# A nanobody against a single-stranded DNA-binding protein

The target is a single-stranded DNA-binding protein from Actinomycetota, and the starting design is a 115-residue nanobody. All structures and outcomes here come from computation, not from experiment.

Target sequence: MSDESEPNPGMNVSVLAGPCSAPPEVRELESGRRLATLAVRVPSTNGRATSVPVTVWEPPAWVETLGAGDPVVVVGRVHRRFFRTATGATGARVEVESEVIAKGGDRRRREALRRRAEGALDALE

Starting nanobody: QVQLQESGGGLVQAGGSLRLSCAASGSISSNYAMTWYRQAPGKQREWVATMFSDDDTFYASSVEGRFTLSRDNAKNTVYLQMNSLKPEDTAVYYCNLNSIRGDYWGQGTQVTVSS

Folding the sequences together gives this model.
């Protein structure tokens, strides 16, 4: 029996909360667009922390001033990016592409992030 | 309510080594990041290396392979072992403790590397 109603688009939501492992790296692309790359430390299934790479497009100024140990909360999407290595092989990298980012202690922005994540779940109903 | 004291700076010839210490006292959270920064005259403060309270460590590319962090839990002290020093490593080195209880800074220790 095949269920071919409208394909479910799925859900791709990641919520991360933790300190930055290092200050963000900020780059400006040829297009003039800017991005910041963060590493956010979070718990892993083995009980140790792991650093998750996070991309922030057009980062606000406060993101560019983050230091190591500064807490952040991120809601975003898991993204698998493919690229060619120097030898011509195909490499892949998993990262979170941020939709919303807030400082870890910012209650107002944290509440907004919680509502956004809940809204994504509600859209699946 | 956290105080940080750096020590171990001094004058050393290029190629030499120094070990900096950052001793923390006061009400220290069990979860923290202890970071070394450095600042040369007329330049912006530069991140050097960070150790988290679970001993995970991260280094700036300019020092990776030459500098090593370690910790003495009994003394609440983090060390920065600096090997193969270069004149461009000359700076005041500051330690920083960052936690949910606050962001604290030491007063700095001078490192001078002569050619």
């Amino acid at each position: 029996m095949s269920d071919e109603s409208e394909p479910n688009p799925g859900m791709n939501v990641s919520v991360l909360a933790g300190p930055c492992s290092a200050p963000p790296e900020v780059r400006e692309l040829e297009s003039g667009r800017r991005l910041a790359t963060l590493a956010v430390r979070v718990p892993s299934t083995n009980g140790r922390a792991t650093s998750v790479p996070v991309t922030v497009w057009e980062p606000p100024a406060w993101v560019e001033t983050l230091g190591a140990g500064d807490p952040v909360v991120v809601v975003g999407r898991v993204h698998r990016r493919f690229f060619r290595t120097a030898t011509g092989a195909t490499g892949a990298r998993v990262e979170v592409e941020s939709e919303v980012i807030a400082k870890g202690g910012d209650r107002r922005r944290r509440e907004a992030l919680r509502r956004r994540a809940e809204g994504a779940l509600d859209a699946l109903e | 309510q956290v105080q940080l004291q750096e020590s171990g700076g001094g004058l050393v010839q290029a190629g030499g080594s120094l070990r900096l210490s950052c001793a923390a006292s006061g009400s220290i959270s069990s979860n923290y990041a202890m970071t070394w920064y450095r600042q040369a005259p007329g330049k912006q403060r530069e991140w050097v290396a960070t150790m988290f309270s679970d001993d995970d460590t991260f280094y700036a590319s300019s020092v990776e392979g030459r500098f090593t962090l370690s910790r003495d839990n009994a003394k609440n002290t983090v060390y920065l072992q600096m090997n193969s020093l270069k004149p461009e490593d000359t700076a005041v080195y500051y330690c920083n403790l960052n936690s949910i209880r606050g962001d604290y800074w030491g007063q700095g220790t001078q490192v001078t590397v002569s050619s």

Residues are numbered sequentially along each chain, not by an antibody convention. In the starting model, CDR2 makes much of the contact. Its Phe52 lies against the target's Pro19, Ser21, Arg41 and Gly69, while Phe58 rests on Ser21 and Arg41. The binder's Asp54 and Asp56 form salt bridges with that same arginine, and its Thr50 meets the target's Ala68.

Framework residue Trp47 covers the target's Ala22 and Pro23. From CDR3, Asn98 touches the target's Gly69 and hydrogen-bonds to Asp70 and the backbone of Ala68.

Each mutant is built on the best design so far, called the parent sequence. Substitutions always refer to the binder.

## CDR3 and CDR1

Carrying Asp103→Asn, the binder is predicted to interact more strongly with the target than the starting design does. Asp103 has no consistent contact, and the asparagine only grazes the target's Asp70. The likely benefit is the removal of a negative charge near another carboxylate. This mutant becomes the parent sequence.

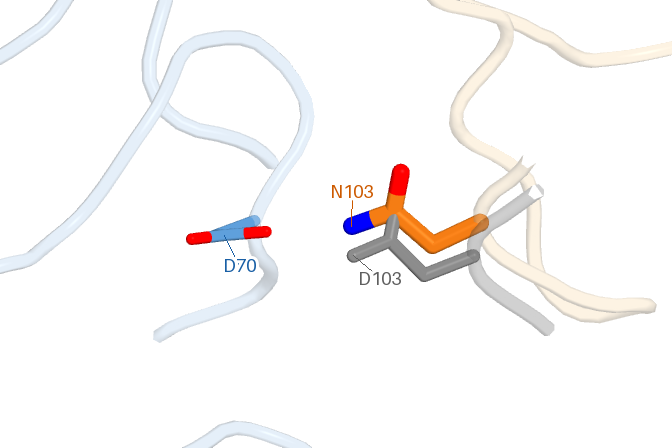
Asp103→Asn beside the target's Asp70, with the old side chain in gray, the new one in orange and the target in blue. Here and below, any dashes link polar atoms that lie close in one sampled model; the text counts only contacts that most of the models share.

Tyr32→Lys probably impairs binding, according to the prediction. Neither the aromatic ring nor the flexible, positively charged lysine holds a contact with the target in these models, so the contacts do not explain the loss. The parent keeps its tyrosine.

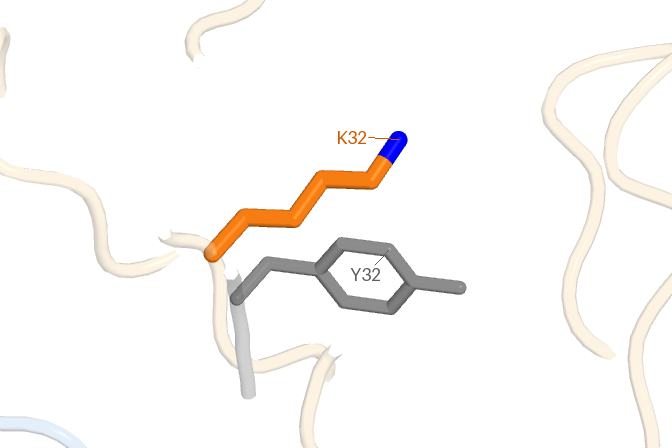
Tyr32→Lys, with no target residue close enough to be drawn.

Grafting Asn31→Ile onto the parent sequence loosens its predicted grip. This CDR1 position makes no lasting contact before or after. Placing a branched hydrophobic residue here might disturb the loop, but the interface itself offers no explanation. Asn31 stays.

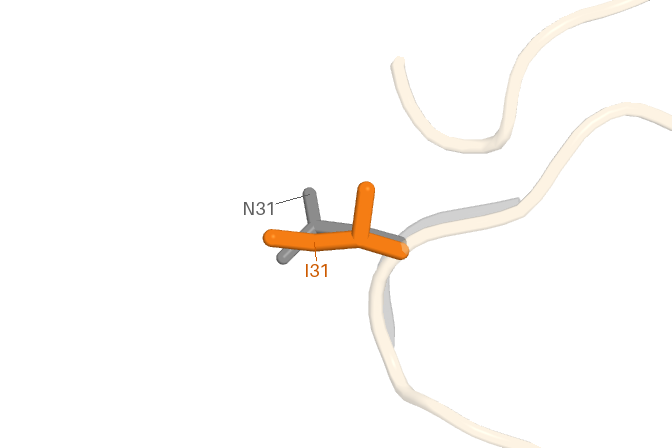
Asn31→Ile, with no target residue near enough to show.

## CDR2 and the surface around the target's Arg41

With Phe52→Gly, the complex is expected to form far less readily. The parent's ring spans the target's Pro19, Ser21, Arg41 and Gly69, whereas the mutant cannot be placed reliably on the target. Glycine has no side chain to cover this patch and makes the backbone more flexible, and either could contribute.

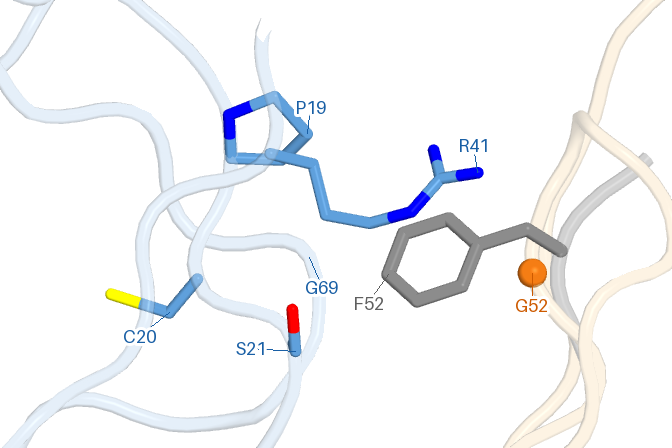
Phe52→Gly laid onto the parent's pose, with the target's Pro19, Cys20, Ser21, Arg41 and Gly69.

In the presence of Ala33→Thr, Asp54→Gln and Asp56→Gln, modelled binding appears greatly diminished. In the parent, Ala33 just brushes the target's Ala68 and Gly69, and both aspartates pair with Arg41. The mutant has no dependable binding position. Neutral glutamine cannot form a salt bridge, and threonine adds bulk, but their effects cannot be separated.

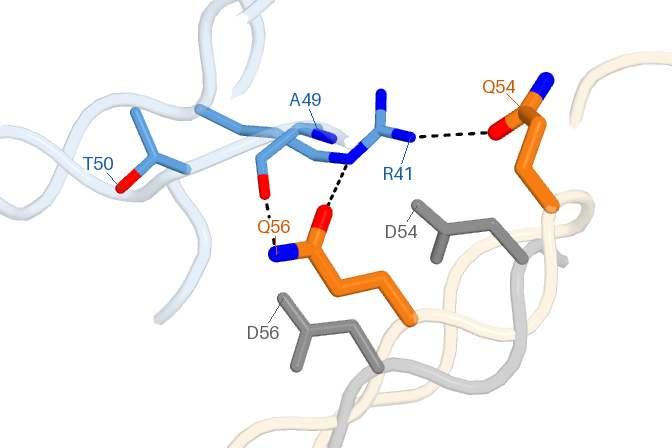
Asp54→Gln and Asp56→Gln near the target's Arg41, Ala49 and Thr50.

Carrying Thr50→Val, Asp54→Glu and Phe58→Tyr, the binder forms a far weaker predicted interaction than the parent, and its placement becomes uncertain. Each substitution looks conservative. Valine keeps the shape of the threonine against the target's Ala68, glutamate keeps the charge facing Arg41, and tyrosine keeps the ring over Ser21 and Arg41. Their combined cost suggests that reach or hydroxyl placement matters somewhere in this group.

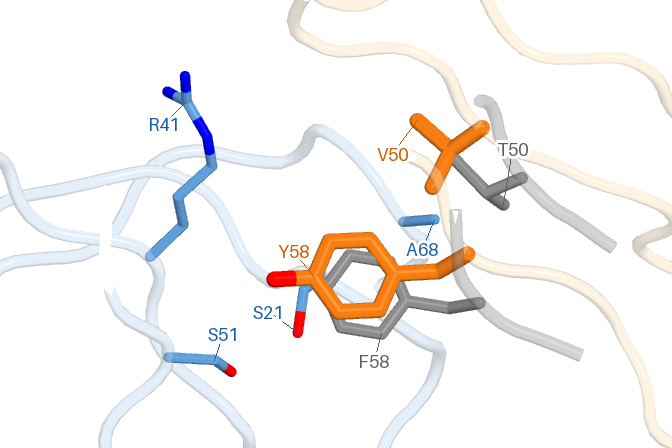
Phe58→Tyr and Thr50→Val with the target's Ser21, Arg41, Ser51 and Ala68.

Phe52→Leu probably impairs binding severely, as the model has it, and yields no trustworthy arrangement of the complex. Leucine is still hydrophobic, but it is smaller and lacks a flat face. In this parent, it may be unable to replace the ring's coverage from the target's Pro19 across to Gly69.

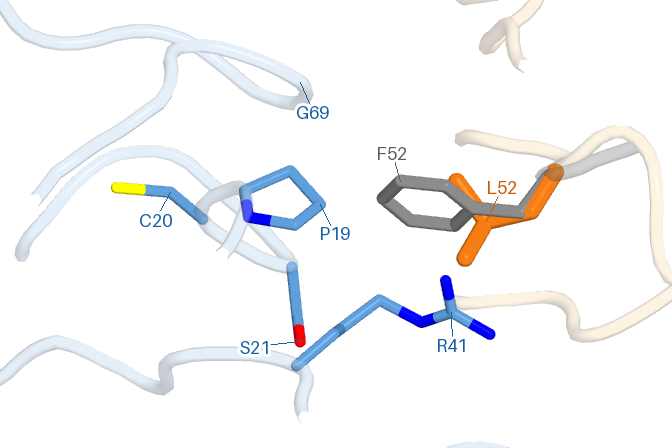
Phe52→Leu superimposed on the parent's pose, among the target's Pro19, Cys20, Ser21, Arg41 and Gly69.

## CDR3 beside the target's Asp70

Grafting Asn103→His onto the parent sequence leaves its computed grip about the same. Histidine turns a glancing contact with the target's Asp70 into a hydrogen bond, yet gains nothing overall, perhaps because that bond only replaces one to water. Both residues avoid the original negative charge, and Asn103 is retained.

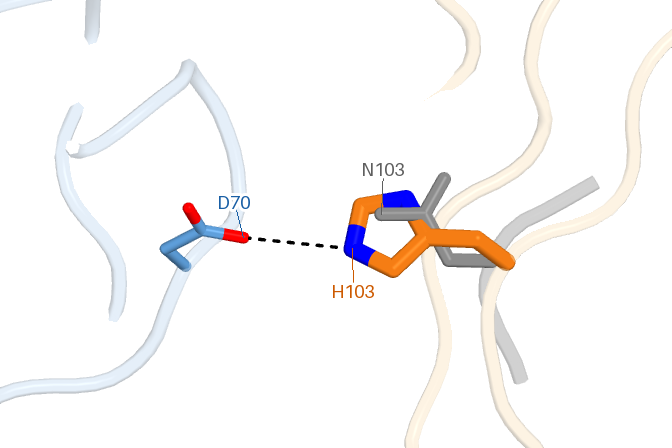
Asn103→His next to the target's Asp70.

## CDR2 and its neighbors across the binding face

With Phe52→Leu, Asp56→Glu and Phe58→Leu together, the complex is predicted to form much less readily, with no clear docking position. Both rings that flank the target's Arg41 are gone, and one of its salt-bridge partners is longer. Since Leu52 alone is already costly in this parent, the result says little about the glutamate.

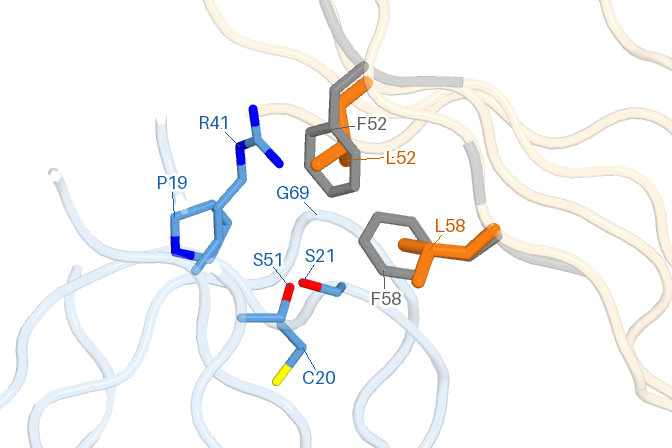
Phe52→Leu and Phe58→Leu with the target's Pro19, Cys20, Ser21, Arg41, Ser51 and Gly69.

In the presence of Thr50→Ile, Phe58→Met and Asn98→Thr, predicted binding appears sharply diminished. Ile50 still meets the target's Ala68, but Met58 keeps only Ser21 and loses Arg41. Thr98 gives up the asparagine's hydrogen bonds to Ala68 and Asp70, bonding instead to the backbone of Gly69.

The changes spread further. The binder's Tyr37 gains a hydrogen bond to the Ala68 backbone and Trp47 settles against that residue, while Phe52 slips off the target's Ser21 and Gly69. The new contacts evidently do not make up for the losses, although no single substitution can be blamed.

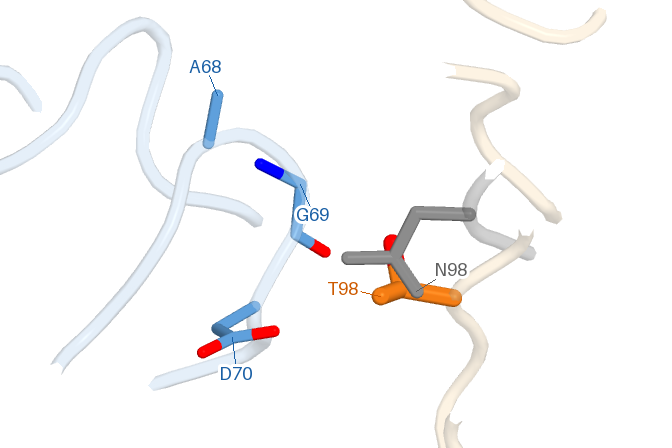
Asn98→Thr beside the target's Ala68, Gly69 and Asp70.

Carrying Phe58→Leu alone, the binder is expected to interact far more weakly than the parent, and the model cannot settle on where it sits. Phe58 normally lies against the target's Ser21 and Arg41. An aromatic face can associate favorably with arginine, so hydrophobicity alone may not be enough here.

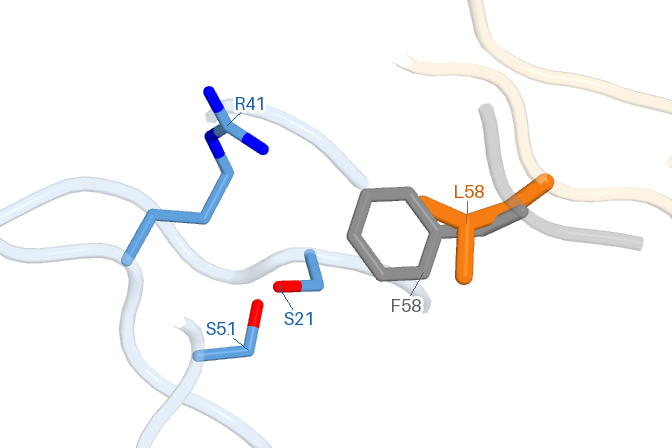
Phe58→Leu with the target's Ser21, Arg41 and Ser51.

The combination of Tyr32→Lys, Phe52→Leu and Asp55→Gly probably improves binding, by the model's estimate. Unlike the tyrosine, Lys32 now lies against the target's Gly69 and forms a salt bridge with Asp70. Leu52 keeps Pro19 and Arg41 but releases Ser21 and Gly69. Position 55 makes no stable contact as either residue.

Elsewhere on the binder, Ala33 closes onto the target's Ala68, Tyr37 meets Pro23, and Thr50 gains a hydrogen bond to the Ser21 backbone. Asn98 loses its contact with Gly69.

Lys32 and Leu52 are each unfavorable alone, so context matters. The smaller leucine may let the lysine approach, or glycine may let CDR2 adjust, but Gly55 is never tested separately. All three substitutions pass into the new parent sequence.

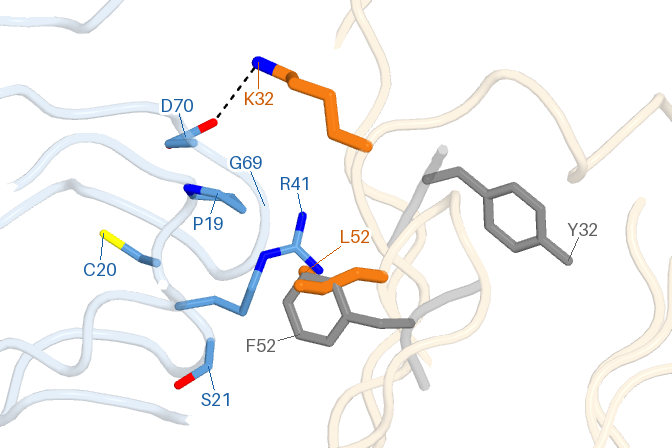
Phe52→Leu and Tyr32→Lys with the target's Pro19, Cys20, Ser21, Arg41, Gly69 and Asp70.

## CDR1 and CDR2 facing the target's loops

Grafting Thr50→Met onto this parent greatly loosens its predicted grip and leaves its position unresolved. The binder's threonine fits against the target's Ser21 and Ala68 and hydrogen-bonds to the Ser21 backbone. Methionine is longer and has no hydroxyl, which plausibly spoils both the fit and the bond.

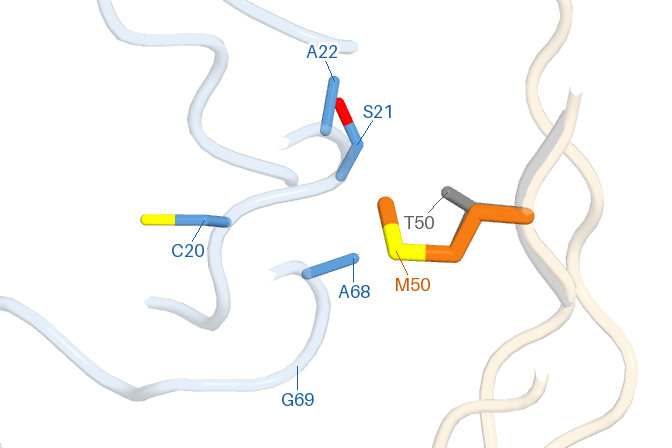
Thr50→Met laid onto the parent's pose, with the target's Cys20, Ser21, Ala22, Ala68 and Gly69.

With Ala33→Ser, Asp54→Leu and Phe58→Asn, the modelled complex forms far less readily and has no well-defined geometry. Serine adds polarity against the target's Ala68, and leucine removes a charged partner of Arg41. Asparagine replaces a ring that in this parent covers the target's Ser21, Arg41, Ala49, Thr50 and Ser51. Any of these could be responsible.

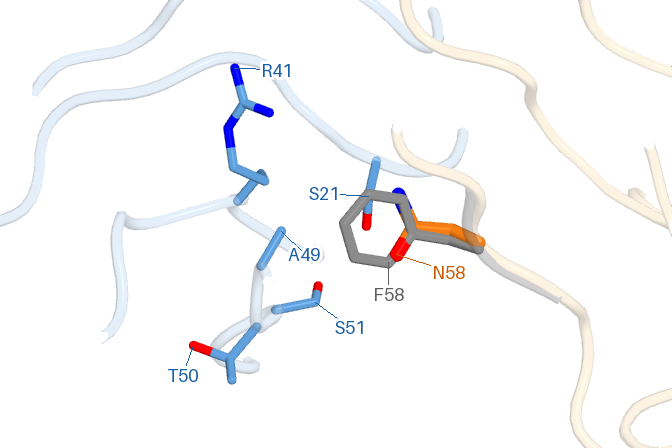
Phe58→Asn superimposed on the parent's pose, with the target's Ser21, Arg41, Ala49, Thr50 and Ser51.

In the presence of Thr50→Tyr, computed binding appears much diminished, and no credible placement emerges. Tyrosine has a hydroxyl, but carries it at the end of a large ring. It probably can neither fit threonine's space between the target's Ser21 and Ala68 nor reproduce its backbone hydrogen bond.

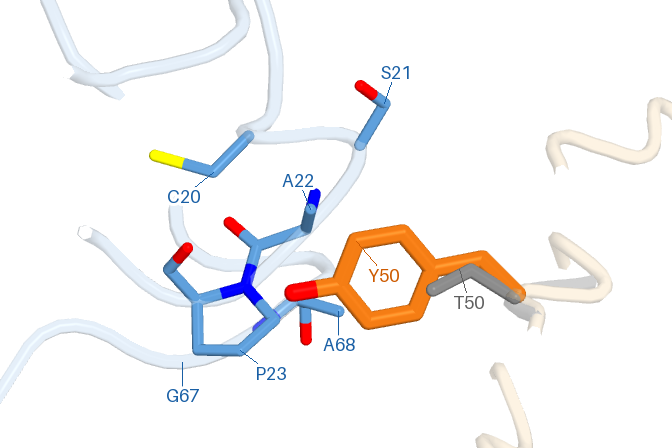
Thr50→Tyr laid onto the parent's pose, with the target's Cys20, Ser21, Ala22, Pro23, Gly67 and Ala68.

Carrying Ala33→Pro, the binder makes a much weaker predicted interaction than the parent, without a reliable orientation. Alanine's methyl group sits against the target's Ala68. Proline adds bulk, restricts the backbone and removes its amide hydrogen, which may distort CDR1 right beside Lys32.

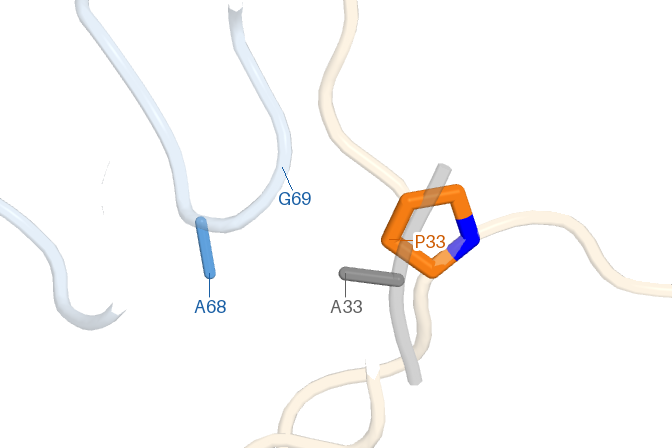
Ala33→Pro near the target's Ala68 and Gly69.

Together, Asp54→Ala, Asp56→Thr and Phe58→Ile probably impair binding heavily, with the prediction again unable to place the binder. They remove both carboxylates that pair with the target's Arg41 and the ring that lies against it, and also alter the residues touching Ala49. Stripping the arginine of these partners is a likely explanation, though the individual costs are unknown.

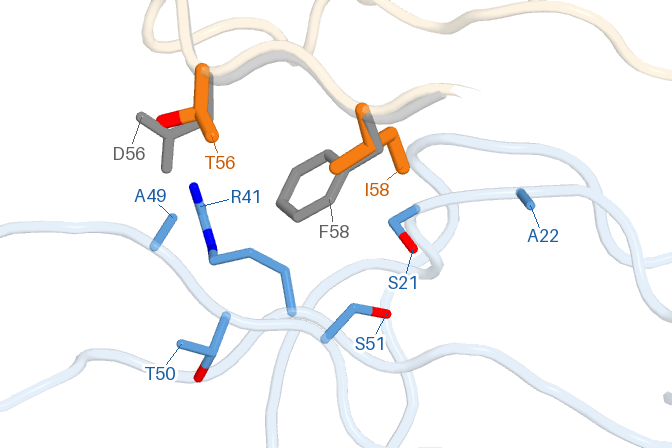
Phe58→Ile and Asp56→Thr superimposed on the parent's pose, with the target's Ser21, Ala22, Arg41, Ala49, Thr50 and Ser51.

## What this target wants from a binder

The best design carries Tyr32→Lys, Phe52→Leu, Asp55→Gly and Asp103→Asn. It is predicted to bind far better than the start, with a confidently modelled interface.

Final nanobody: QVQLQESGGGLVQAGGSLRLSCAASGSISSNKAMTWYRQAPGKQREWVATMLSDGDTFYASSVEGRFTLSRDNAKNTVYLQMNSLKPEDTAVYYCNLNSIRGNYWGQGTQVTVSS

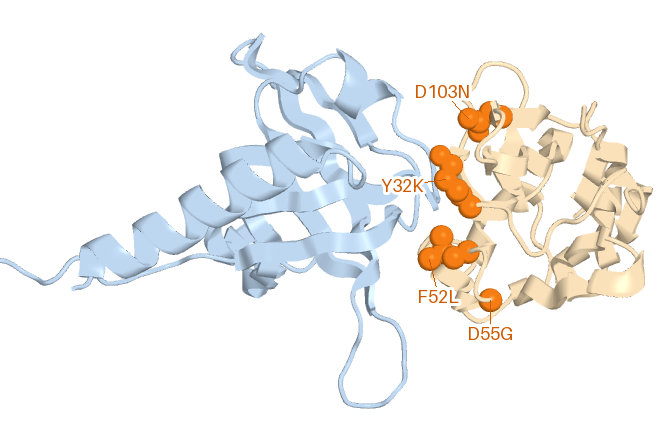
The whole final complex, with the target in pale blue, the binder in pale orange and the side chains that differ from the start as orange spheres.

The predictions favor surrounding the target's Arg41 with the binder's Asp54, Asp56 and Phe58. The evidence is clearest for the phenylalanine, since the aspartates are only changed alongside other residues. Position 52 suits a hydrophobic side chain against the target's Pro19, with leucine favored only in the company of Lys32 and Gly55.

Along the target's loops, the models prefer small binder residues: Ala33 against Ala68, and Thr50 with its hydrogen bond to the Ser21 backbone. Framework residues Tyr37 and Trp47, never substituted, cover the patch around the target's Pro23. Near the target's Asp70, the predictions favor hydrogen bonding from Asn98, a non-acidic residue at 103, and Lys32 where it can reach.

They argue against bulk at binder position 50, proline at 33, isoleucine at 31, glycine at 52, and loss of the ring or acidic groups around the target's Arg41.